Sequence edits in a minibinder against the outer membrane lipoprotein Blc

The target is the outer membrane lipoprotein Blc from Caulobacteraceae, and the sequence used here may be one domain of it.

Target sequence: MTSTPFAVVAFALALAAGSPAEPRQLPLDAANHYSGVWLELGRTPMWITDGCVAGSTTYTRLDERRVDVEDDCRKGGVDGKRKAIRGKGVIEDPGVNRRLKVSYLPFVTWRYEVVETDPAGAWFISASPDRKKVFLYARRPLPQAQLDDLAQRARRAGYAGEIEFPPARPVAP

Starting minibinder, 80 residues: MILLADFIKDYDRFIASLKALYLNDDKTFTVLYRDGRRERMTPEEFVEYVKKNANPESGLGDILIQYVRQNFLGEPESAQ

A model of the two together, with the target as the first chain:
Amino acid sequence: MTSTPFAVVAFALALAAGSPAEPRQLPLDAANHYSGVWLELGRTPMWITDGCVAGSTTYTRLDERRVDVEDDCRKGGVDGKRKAIRGKGVIEDPGVNRRLKVSYLPFVTWRYEVVETDPAGAWFISASPDRKKVFLYARRPLPQAQLDDLAQRARRAGYAGEIEFPPARPVAP
Amino acid sequence: MILLADFIKDYDRFIASLKALYLNDDKTFTVLYRDGRRERMTPEEFVEYVKKNANPESGLGDILIQYVRQNFLGEPESAQ
Repeated sequence: MTSTPFAVVAFALALAAGSPAEPRQLPLDAANHYSGVWLELGRTPMWITDGCVAGSTTYTRLDERRVDVEDDCRKGGVDGKRKAIRGKGVIEDPGVNRRLKVSYLPFVTWRYEVVETDPAGAWFISASPDRKKVFLYARRPLPQAQLDDLAQRARRAGYAGEIEFPPARPVAP
Repeated sequence: MILLADFIKDYDRFIASLKALYLNDDKTFTVLYRDGRRERMTPEEFVEYVKKNANPESGLGDILIQYVRQNFLGEPESAQ
């Protein structure tokens, strides 16, 4: 009986551990994100913002969790009368800093989630938890092609509705 | 009963004049003013009252109107 030599190539297949959990989103740098002026360049159409253009949100960070919020716009055109509201914000996910609850009246609060940010800090996309509302913010006006890209990113994040692009607030040279 | 906080008084004097909003059994509101006056009106009348009297340079009146529309008039938050 002849022995047959053979080469055994043993592939040690590492059993795939179950796929790693989806990577957590990186924490926001709250000092940079929740400070200064963000221009509202895109939004869900809502009656409360009807006729509002040149919108912005100004954040003032008070401490690790608290953020003063001022939302403003111009009515009827970029040179229109200013309309503003102040809210008290609380970061609901400290350490990640992506979820903000803003109280405008004691019984009226809105929740926002930052669903995507520019790595360089130039823009972000915010949405309501149920994804029925979305907002596109930037530090400076953006060209329409870039706004269209942000709208696509919002849709990939679960927003299915209309996005309007009101005229941007003029930025000082 | 809806109570209004002191932090709003400095930029909308009309809204700041309101102390409380009570829902009556007949689904009207009793509006209690900080000076002690009371007025009874429907939610629809209250919305119009706020529209006429709130500071047009403040969004606080619009927030209050949206709250009333959503919670007492069955209206959605988004544009129709």

Every structure and every outcome below is computed, with effects on binding predicted by scoring interfaces that a model generated, and nothing has been measured.

The first round makes a single edit, p.Ser78Ile, in the loop near the binder's C-terminus. Ser78 makes only slight contact with Thr44, Pro45 and Met46 of the target. The edited design ranks higher than the start and becomes the best design so far. Ile78 now rests against target Thr44 and Lys132, and the neighboring binder residue Glu77 gains a backbone-to-backbone hydrogen bond with Trp47. The likely reason is size and polarity: isoleucine offers a larger nonpolar surface than serine.

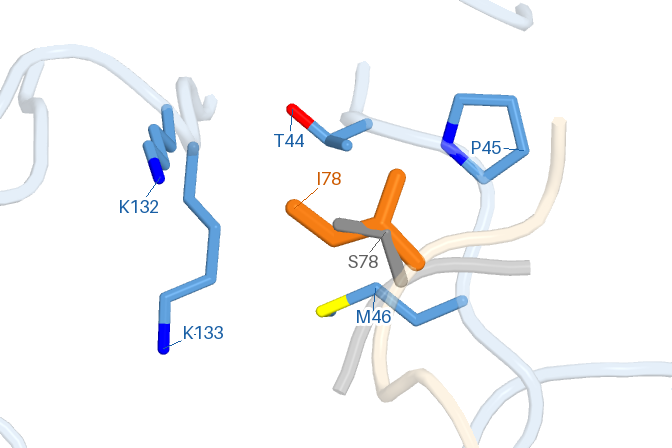
Close-up of p.Ser78Ile, with the old side chain in gray, the new one in orange and target residues Thr44, Pro45, Met46, Lys132 and Lys133 in blue. Throughout, dashed lines are the polar contacts of just the one model drawn; the discussion ignores those that don't recur across predictions.

The second round combines p.Glu57Asp, p.Ile63Gln and p.Tyr67Gln. Glu57, in a loop, shares a backbone-to-backbone hydrogen bond with target Ala84. Ile63 and Tyr67 lie on the second helix, the first against Ile48, Ile85, Tyr104, Leu105 and Val108, the second against Phe107 and Val108. The calculation strongly disfavors the combination, and the best design so far is unchanged. The model gives no dependable placement for the new side chains, so their contacts cannot be read. Two polar glutamines in a nonpolar patch are a plausible cause, though the round does not separate the three edits.

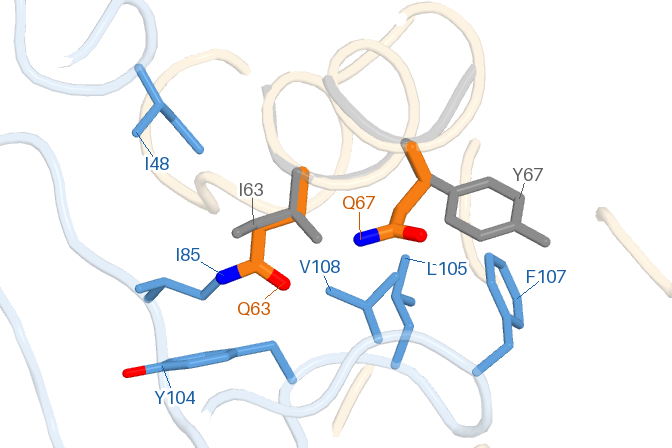
Close-up of p.Ile63Gln and p.Tyr67Gln, with the variant laid onto the earlier design's pose, near target residues Ile48, Ile85, Tyr104, Leu105, Phe107 and Val108.

The third round pairs p.Ile2Phe with p.Leu4Val on the binder's first strand. Both original residues sit against target Phe107. The pair is far less likely to bind, by the model, and is not carried forward. No trustworthy interface emerges from which to read new contacts. One edit enlarges a side chain and the other shortens one, so a poorer fit around Phe107 is a reasonable guess, but either edit could be responsible.

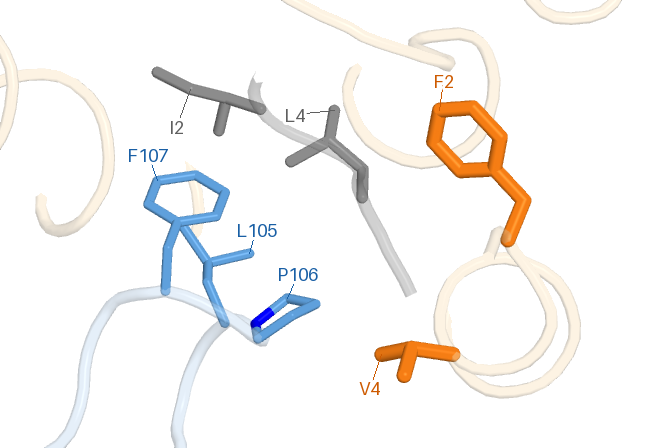
Close-up of p.Leu4Val and p.Ile2Phe, with the variant laid onto the earlier design's pose, near target residues Leu105, Pro106 and Phe107.

The fourth round tests p.Glu77Arg alone. Glu77 forms a salt bridge with target Lys133, lies along the same lysine, and keeps the backbone hydrogen bond with Trp47. Predicted affinity is lower with arginine, and the best design so far stands. Arg77 holds no lasting contact with the target. Nearby, Ile78 loses Thr44, and Ala79 loses both its backbone hydrogen bond with Pro45 and its contact with that residue. Charge probably explains this: arginine cannot pair with Lys133 and should be repelled by it.

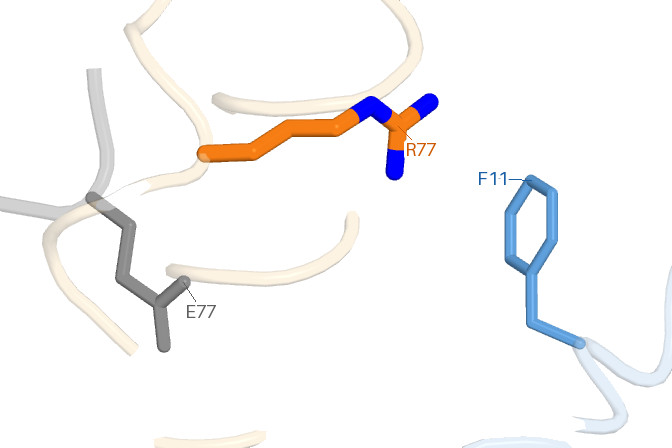
Close-up of p.Glu77Arg, with the old binder laid onto the new pose, and target residue Phe11 drawn.

The fifth round joins p.Phe7Val and p.Ile65Asp. Phe7, in a loop after the first strand, touches target Lys88 and Tyr104, while Ile65, on the second helix, leans on Trp47. Together the edits are predicted to destabilize the complex by a wide margin, and they are dropped. The modelled interface is too uncertain to show what replaces the lost contacts. Valine is smaller than phenylalanine and has no ring, and aspartate puts a charge where a nonpolar side chain met tryptophan. Either change may contribute.

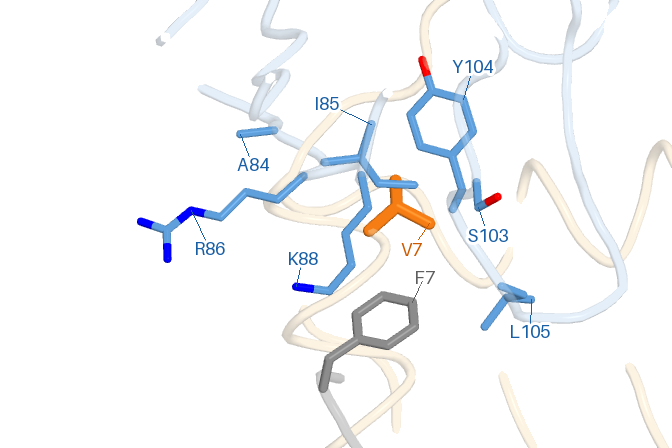
Close-up of p.Phe7Val, with the variant laid onto the earlier design's pose, near target residues Ala84, Ile85, Arg86, Lys88, Ser103, Tyr104 and Leu105.

The sixth round brings together p.Phe7Lys, p.Ser58Ala and p.Ile63Trp. Phe7 again starts against Lys88 and Tyr104, Ser58 only grazes Lys83 and Ala84, and Ile63 occupies the patch formed by Ile48, Ile85, Tyr104, Leu105 and Val108. This triple variant ranks far lower than the best design so far, which is retained. Its new contacts cannot be described with any confidence. Lysine at position 7 would bring a positive charge close to target Lys88, and tryptophan at 63 may be too bulky for the space isoleucine fills, but the round cannot apportion the loss.

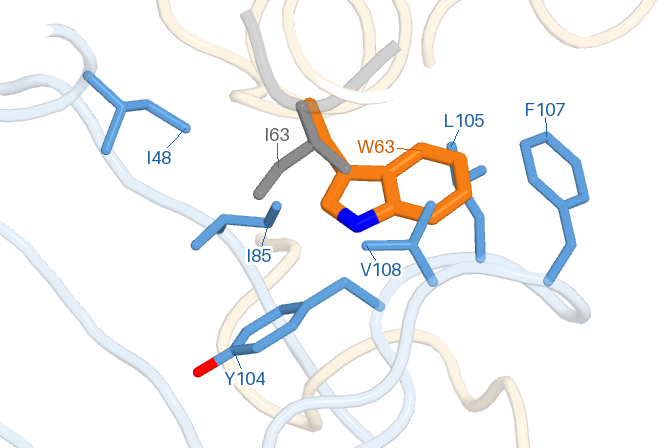
Close-up of p.Ile63Trp, with the variant laid onto the earlier design's pose, near target residues Ile48, Ile85, Tyr104, Leu105, Phe107 and Val108.

The seventh round is the single edit p.Gly59Val, on the second helix. Gly59 has no side chain to offer, but its backbone hydrogen-bonds with the backbone of target Ala84. Valine here is heavily disfavored by the calculation, and glycine stays. The variant yields no interface firm enough to list contacts. Since this edit stands alone, the predicted loss belongs to it, and the added bulk probably prevents the close approach that glycine allows.

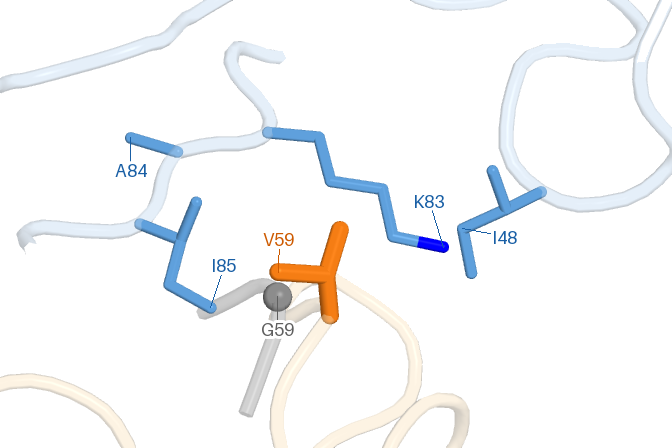
Close-up of p.Gly59Val near target residues Ile48, Lys83, Ala84 and Ile85.

The eighth round returns to the first strand with p.Ile2His and p.Leu4Tyr. As before, Ile2 and Leu4 both contact target Phe107. The predicted affinity is much lower, and neither edit is kept. Once more, the model supplies no reliable picture of the new side chains. Histidine is more polar than isoleucine and tyrosine is larger than leucine, so both could suit the Phe107 surface less well. The two effects remain tangled.

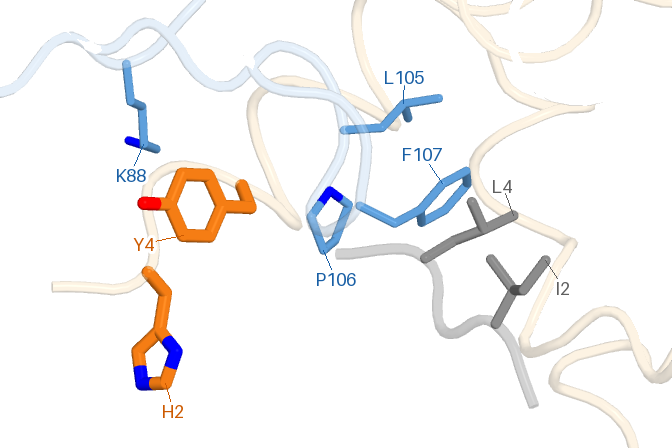
Close-up of p.Leu4Tyr and p.Ile2His, with the variant laid onto the earlier design's pose, near target residues Lys88, Leu105, Pro106 and Phe107.

The ninth round shortens two acids, p.Glu57Asp and p.Glu77Asp. Glu57 has its backbone hydrogen bond with Ala84, and Glu77 has its backbone hydrogen bond with Trp47 as well as its salt bridge and packing with Lys133. The pair is predicted to stabilize the complex and is carried forward as the best design so far. Asp57 keeps the bond to Ala84 and adds a salt bridge with target Lys81. Asp77 keeps the Trp47 bond and the Lys133 salt bridge, though not the packing. Elsewhere, Ile2 loses Phe107 and Ile78 loses Lys132. The extra charge pair at position 57 may account for the gain, although the edits are not tested apart.

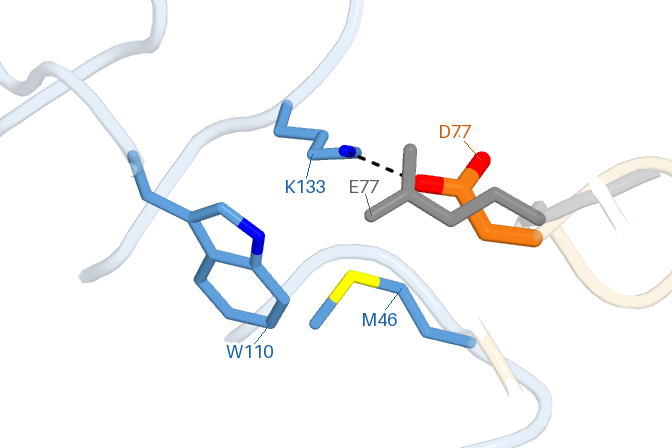
Close-up of p.Glu77Asp near target residues Met46, Trp110 and Lys133.

The tenth round combines p.Tyr11Asp, in a loop, with p.Glu45Gln, on the first helix. Tyr11 lies against target Leu105, whereas Glu45 has no lasting contact with the target. The double variant ranks higher and replaces the best design so far. Neither Asp11 nor Gln45 touches the target steadily. Other binder residues shift: Phe7 now meets Phe107, Ile8 meets Pro106 and Ile78 regains Lys132, while Ala79 loses Met46. Contacts at the edited positions do not explain the improvement.

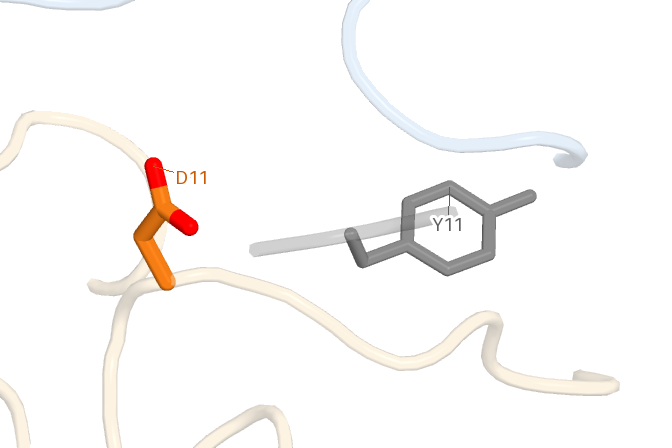
Close-up of p.Tyr11Asp, with the old binder laid onto the new pose and no target residue close enough to be drawn.

The eleventh round pairs p.Ala5Val, on the first strand, with p.Phe7Leu. Both original residues contact target Phe107. By the model, this variant is less likely to bind, and the best design so far remains in place. Val5 has only marginal contact with Leu105 and Phe107, and Leu7 has none that lasts. Ile8 also loses Pro106, and Ile78 loses Thr44 and Lys132, while Ala79 recovers Met46. Losing the aromatic ring at position 7 may matter, but the valine could share the blame.

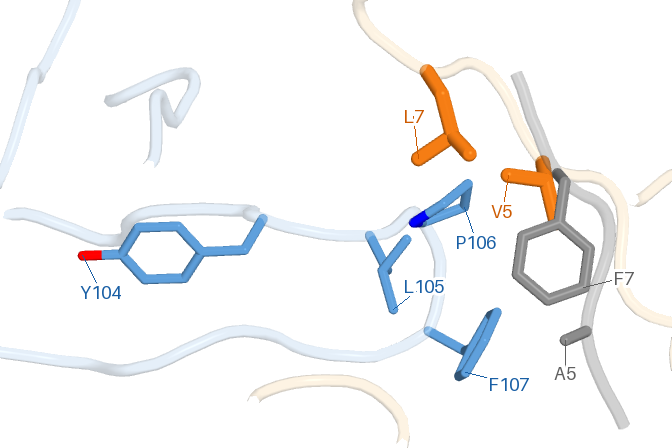
Close-up of p.Ala5Val and p.Phe7Leu, with the old binder laid onto the new pose, near target residues Tyr104, Leu105, Pro106 and Phe107.

The twelfth round makes three edits: p.Ile2Thr, p.Leu32Glu and p.Ala79Lys. At this stage neither Ile2 nor Leu32, on the third strand, has a steady contact with the target, and Ala79 only brushes Pro45. The combination is favored by the calculation and becomes the best design so far. Thr2 and Glu32 still make no steady contact. Lys79 forms a salt bridge with target Asp50, a backbone-to-backbone hydrogen bond with Pro45, and contacts with Pro45, Met46 and Trp47. Leu4 now reaches Phe107, Ala5 reaches Pro106, and Phe7 exchanges Phe107 for Leu105; Ile8 loses Pro106 and Ile63 loses Leu105. The opposite charges of Lys79 and Asp50 offer a likely reason, though the other two edits may also contribute.

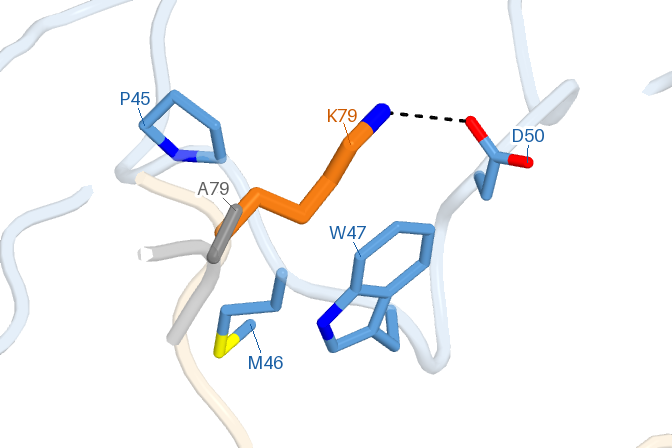
Close-up of p.Ala79Lys near target residues Pro45, Met46, Trp47 and Asp50.

The thirteenth round restores two starting residues, with p.Asp11Tyr and p.Ile78Ser. Asp11 has no steady contact, while Ile78 lies against target Thr44, Lys132 and Lys133. The variant ranks lower, and the best design so far keeps Asp11 and Ile78. Tyr11 does gain contacts, a side-chain hydrogen bond to the backbone of Tyr104 and packing against Leu105. Ser78 is left with faint contact to Thr44, Pro45 and Met46. Binder residue Gln80 also gains hydrogen bonds to Tyr159 and to the backbone of Glu162, and touches Gly161. These additions do not bring a better prediction. Loss of the nonpolar surface at 78 is a likely factor, in line with the first round.

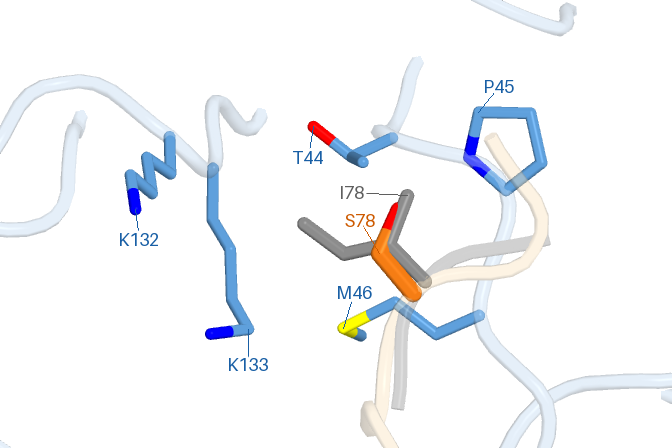
Close-up of p.Ile78Ser near target residues Thr44, Pro45, Met46, Lys132 and Lys133.

The fourteenth round combines p.Ala5Ser with p.Asp62Asn. Ala5 sits against target Pro106 and Phe107. Asp62, on the second helix, contacts Ile48 and Lys83 and forms a salt bridge with that lysine. The pair is predicted to destabilize the complex and is set aside. Ser5 has no steady contact, and Asn62 gives up the salt bridge for a side-chain hydrogen bond to the backbone of Ile48. Pro56 gains a backbone hydrogen bond to Lys83, and Gln66 gains contact with Trp47. Asparagine carries no charge to pair with Lys83, which may explain part of the drop.

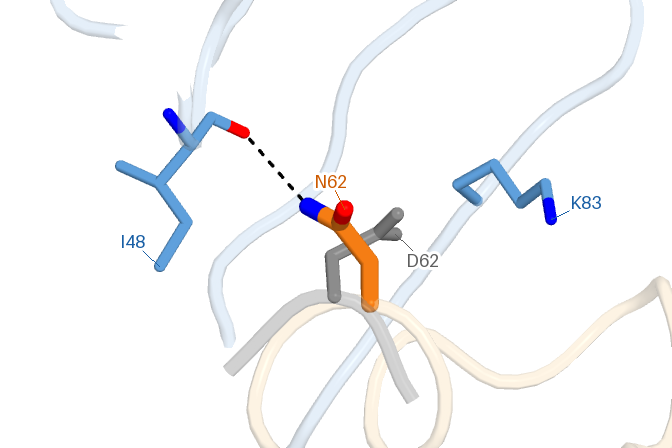
Close-up of p.Asp62Asn near target residues Ile48 and Lys83.

The fifteenth round joins p.Ile8Pro and p.Gln66Asn. Ile8 has no steady contact at this point, and Gln66 lies against target Ile48. The outcome is essentially neutral: the variant ranks level with the best design so far, which is left as it is. Pro8 still has no steady contact, and Asn66 keeps Ile48, while Asp62 loses its contact with the same residue. The similar polarity of glutamine and asparagine fits a small effect.

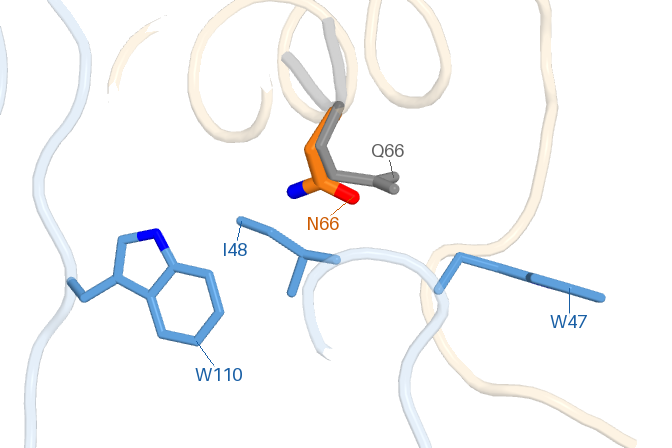
Close-up of p.Gln66Asn near target residues Trp47, Ile48 and Trp110.

The sixteenth round makes p.Leu21Asp, p.Leu60Ala and p.Asp62Thr together. Leu21, on the second strand, only grazes target Phe107. Leu60 rests against Ile85, Tyr104 and Leu105, and Asp62 holds Ile48 and its salt bridge with Lys83. Predicted affinity is lower, and none of the three edits is adopted. Asp21 makes no steady contact, Ala60 retains a trace of contact with Ile85, and Thr62 keeps Ile48 but has a hydrogen bond to Lys83 in place of the salt bridge. Ile63 regains Leu105. The smaller nonpolar surface at 60 and the missing charge at 62 both plausibly weaken the interface, in proportions the round cannot settle.

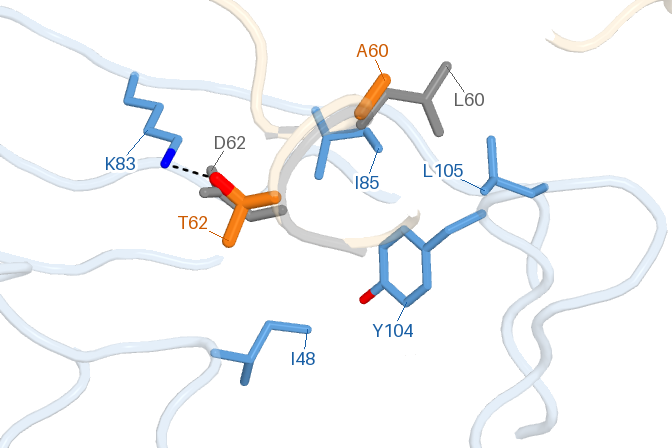
Close-up of p.Asp62Thr and p.Leu60Ala near target residues Ile48, Lys83, Ile85, Tyr104 and Leu105.

The best design overall is the one from the twelfth round, which ranks far higher than the start. It carries Thr2, Asp11, Glu32, Gln45, Asp57, Asp77, Ile78 and Lys79.

Final design: MTLLADFIKDDDRFIASLKALYLNDDKTFTVEYRDGRRERMTPEQFVEYVKKNANPDSGLGDILIQYVRQNFLGEPDIKQ

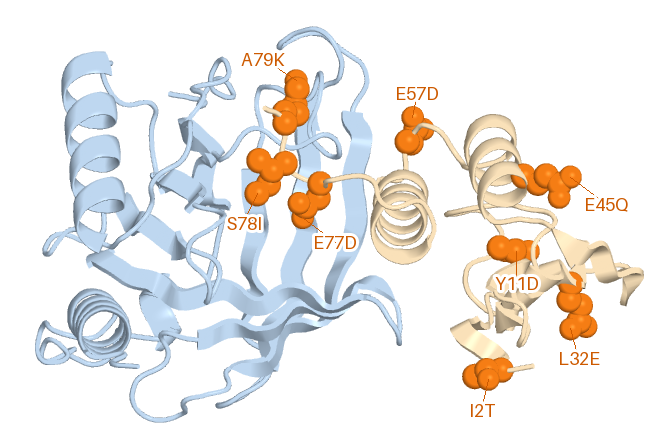
The whole final complex, with the target in pale blue, the binder in pale orange and the side chains that differ from the start shown as orange spheres.

What the predictions favor, first of all, is a nonpolar face on the binder's second helix. Leu60, Ile63, Leu64 and Tyr67 cover target residues Ile48, Ile85, Tyr104, Leu105, Phe107 and Val108. Polar glutamines at 63 and 67, tryptophan at 63 and alanine at 60 all appear only in losing combinations, so the advice to keep medium or large nonpolar side chains at 60 and 63, and the tyrosine at 67, is sensible but not isolated. Position 59 is clearer: glycine is strongly preferred to valine beside Ala84.

The first strand and the loop after it call for a careful fit near Leu105, Pro106 and Phe107. Leu4, Ala5 and Phe7 are the safer choices, since every replacement tried there falls in a losing round, always with another edit. Position 2 tolerates threonine in a winning combination, but phenylalanine and histidine occur only in losing ones.

Around this core, charge should complement the target. Acids suit positions 57, 62 and 77, facing Lys81, Lys83 and Lys133, and a lysine at 79 can meet Asp50. Arginine at 77 is the one charge reversal tested alone, and it is disfavored; the support for Asp57, Asp62 and Lys79 comes from combined edits. At 78, isoleucine is preferred to serine, on the evidence of a single edit. Contact alone is an imperfect guide, as position 11 shows: aspartate, which touches nothing steadily, appears in a winning pair, while the return to a well-connected tyrosine appears in a losing one.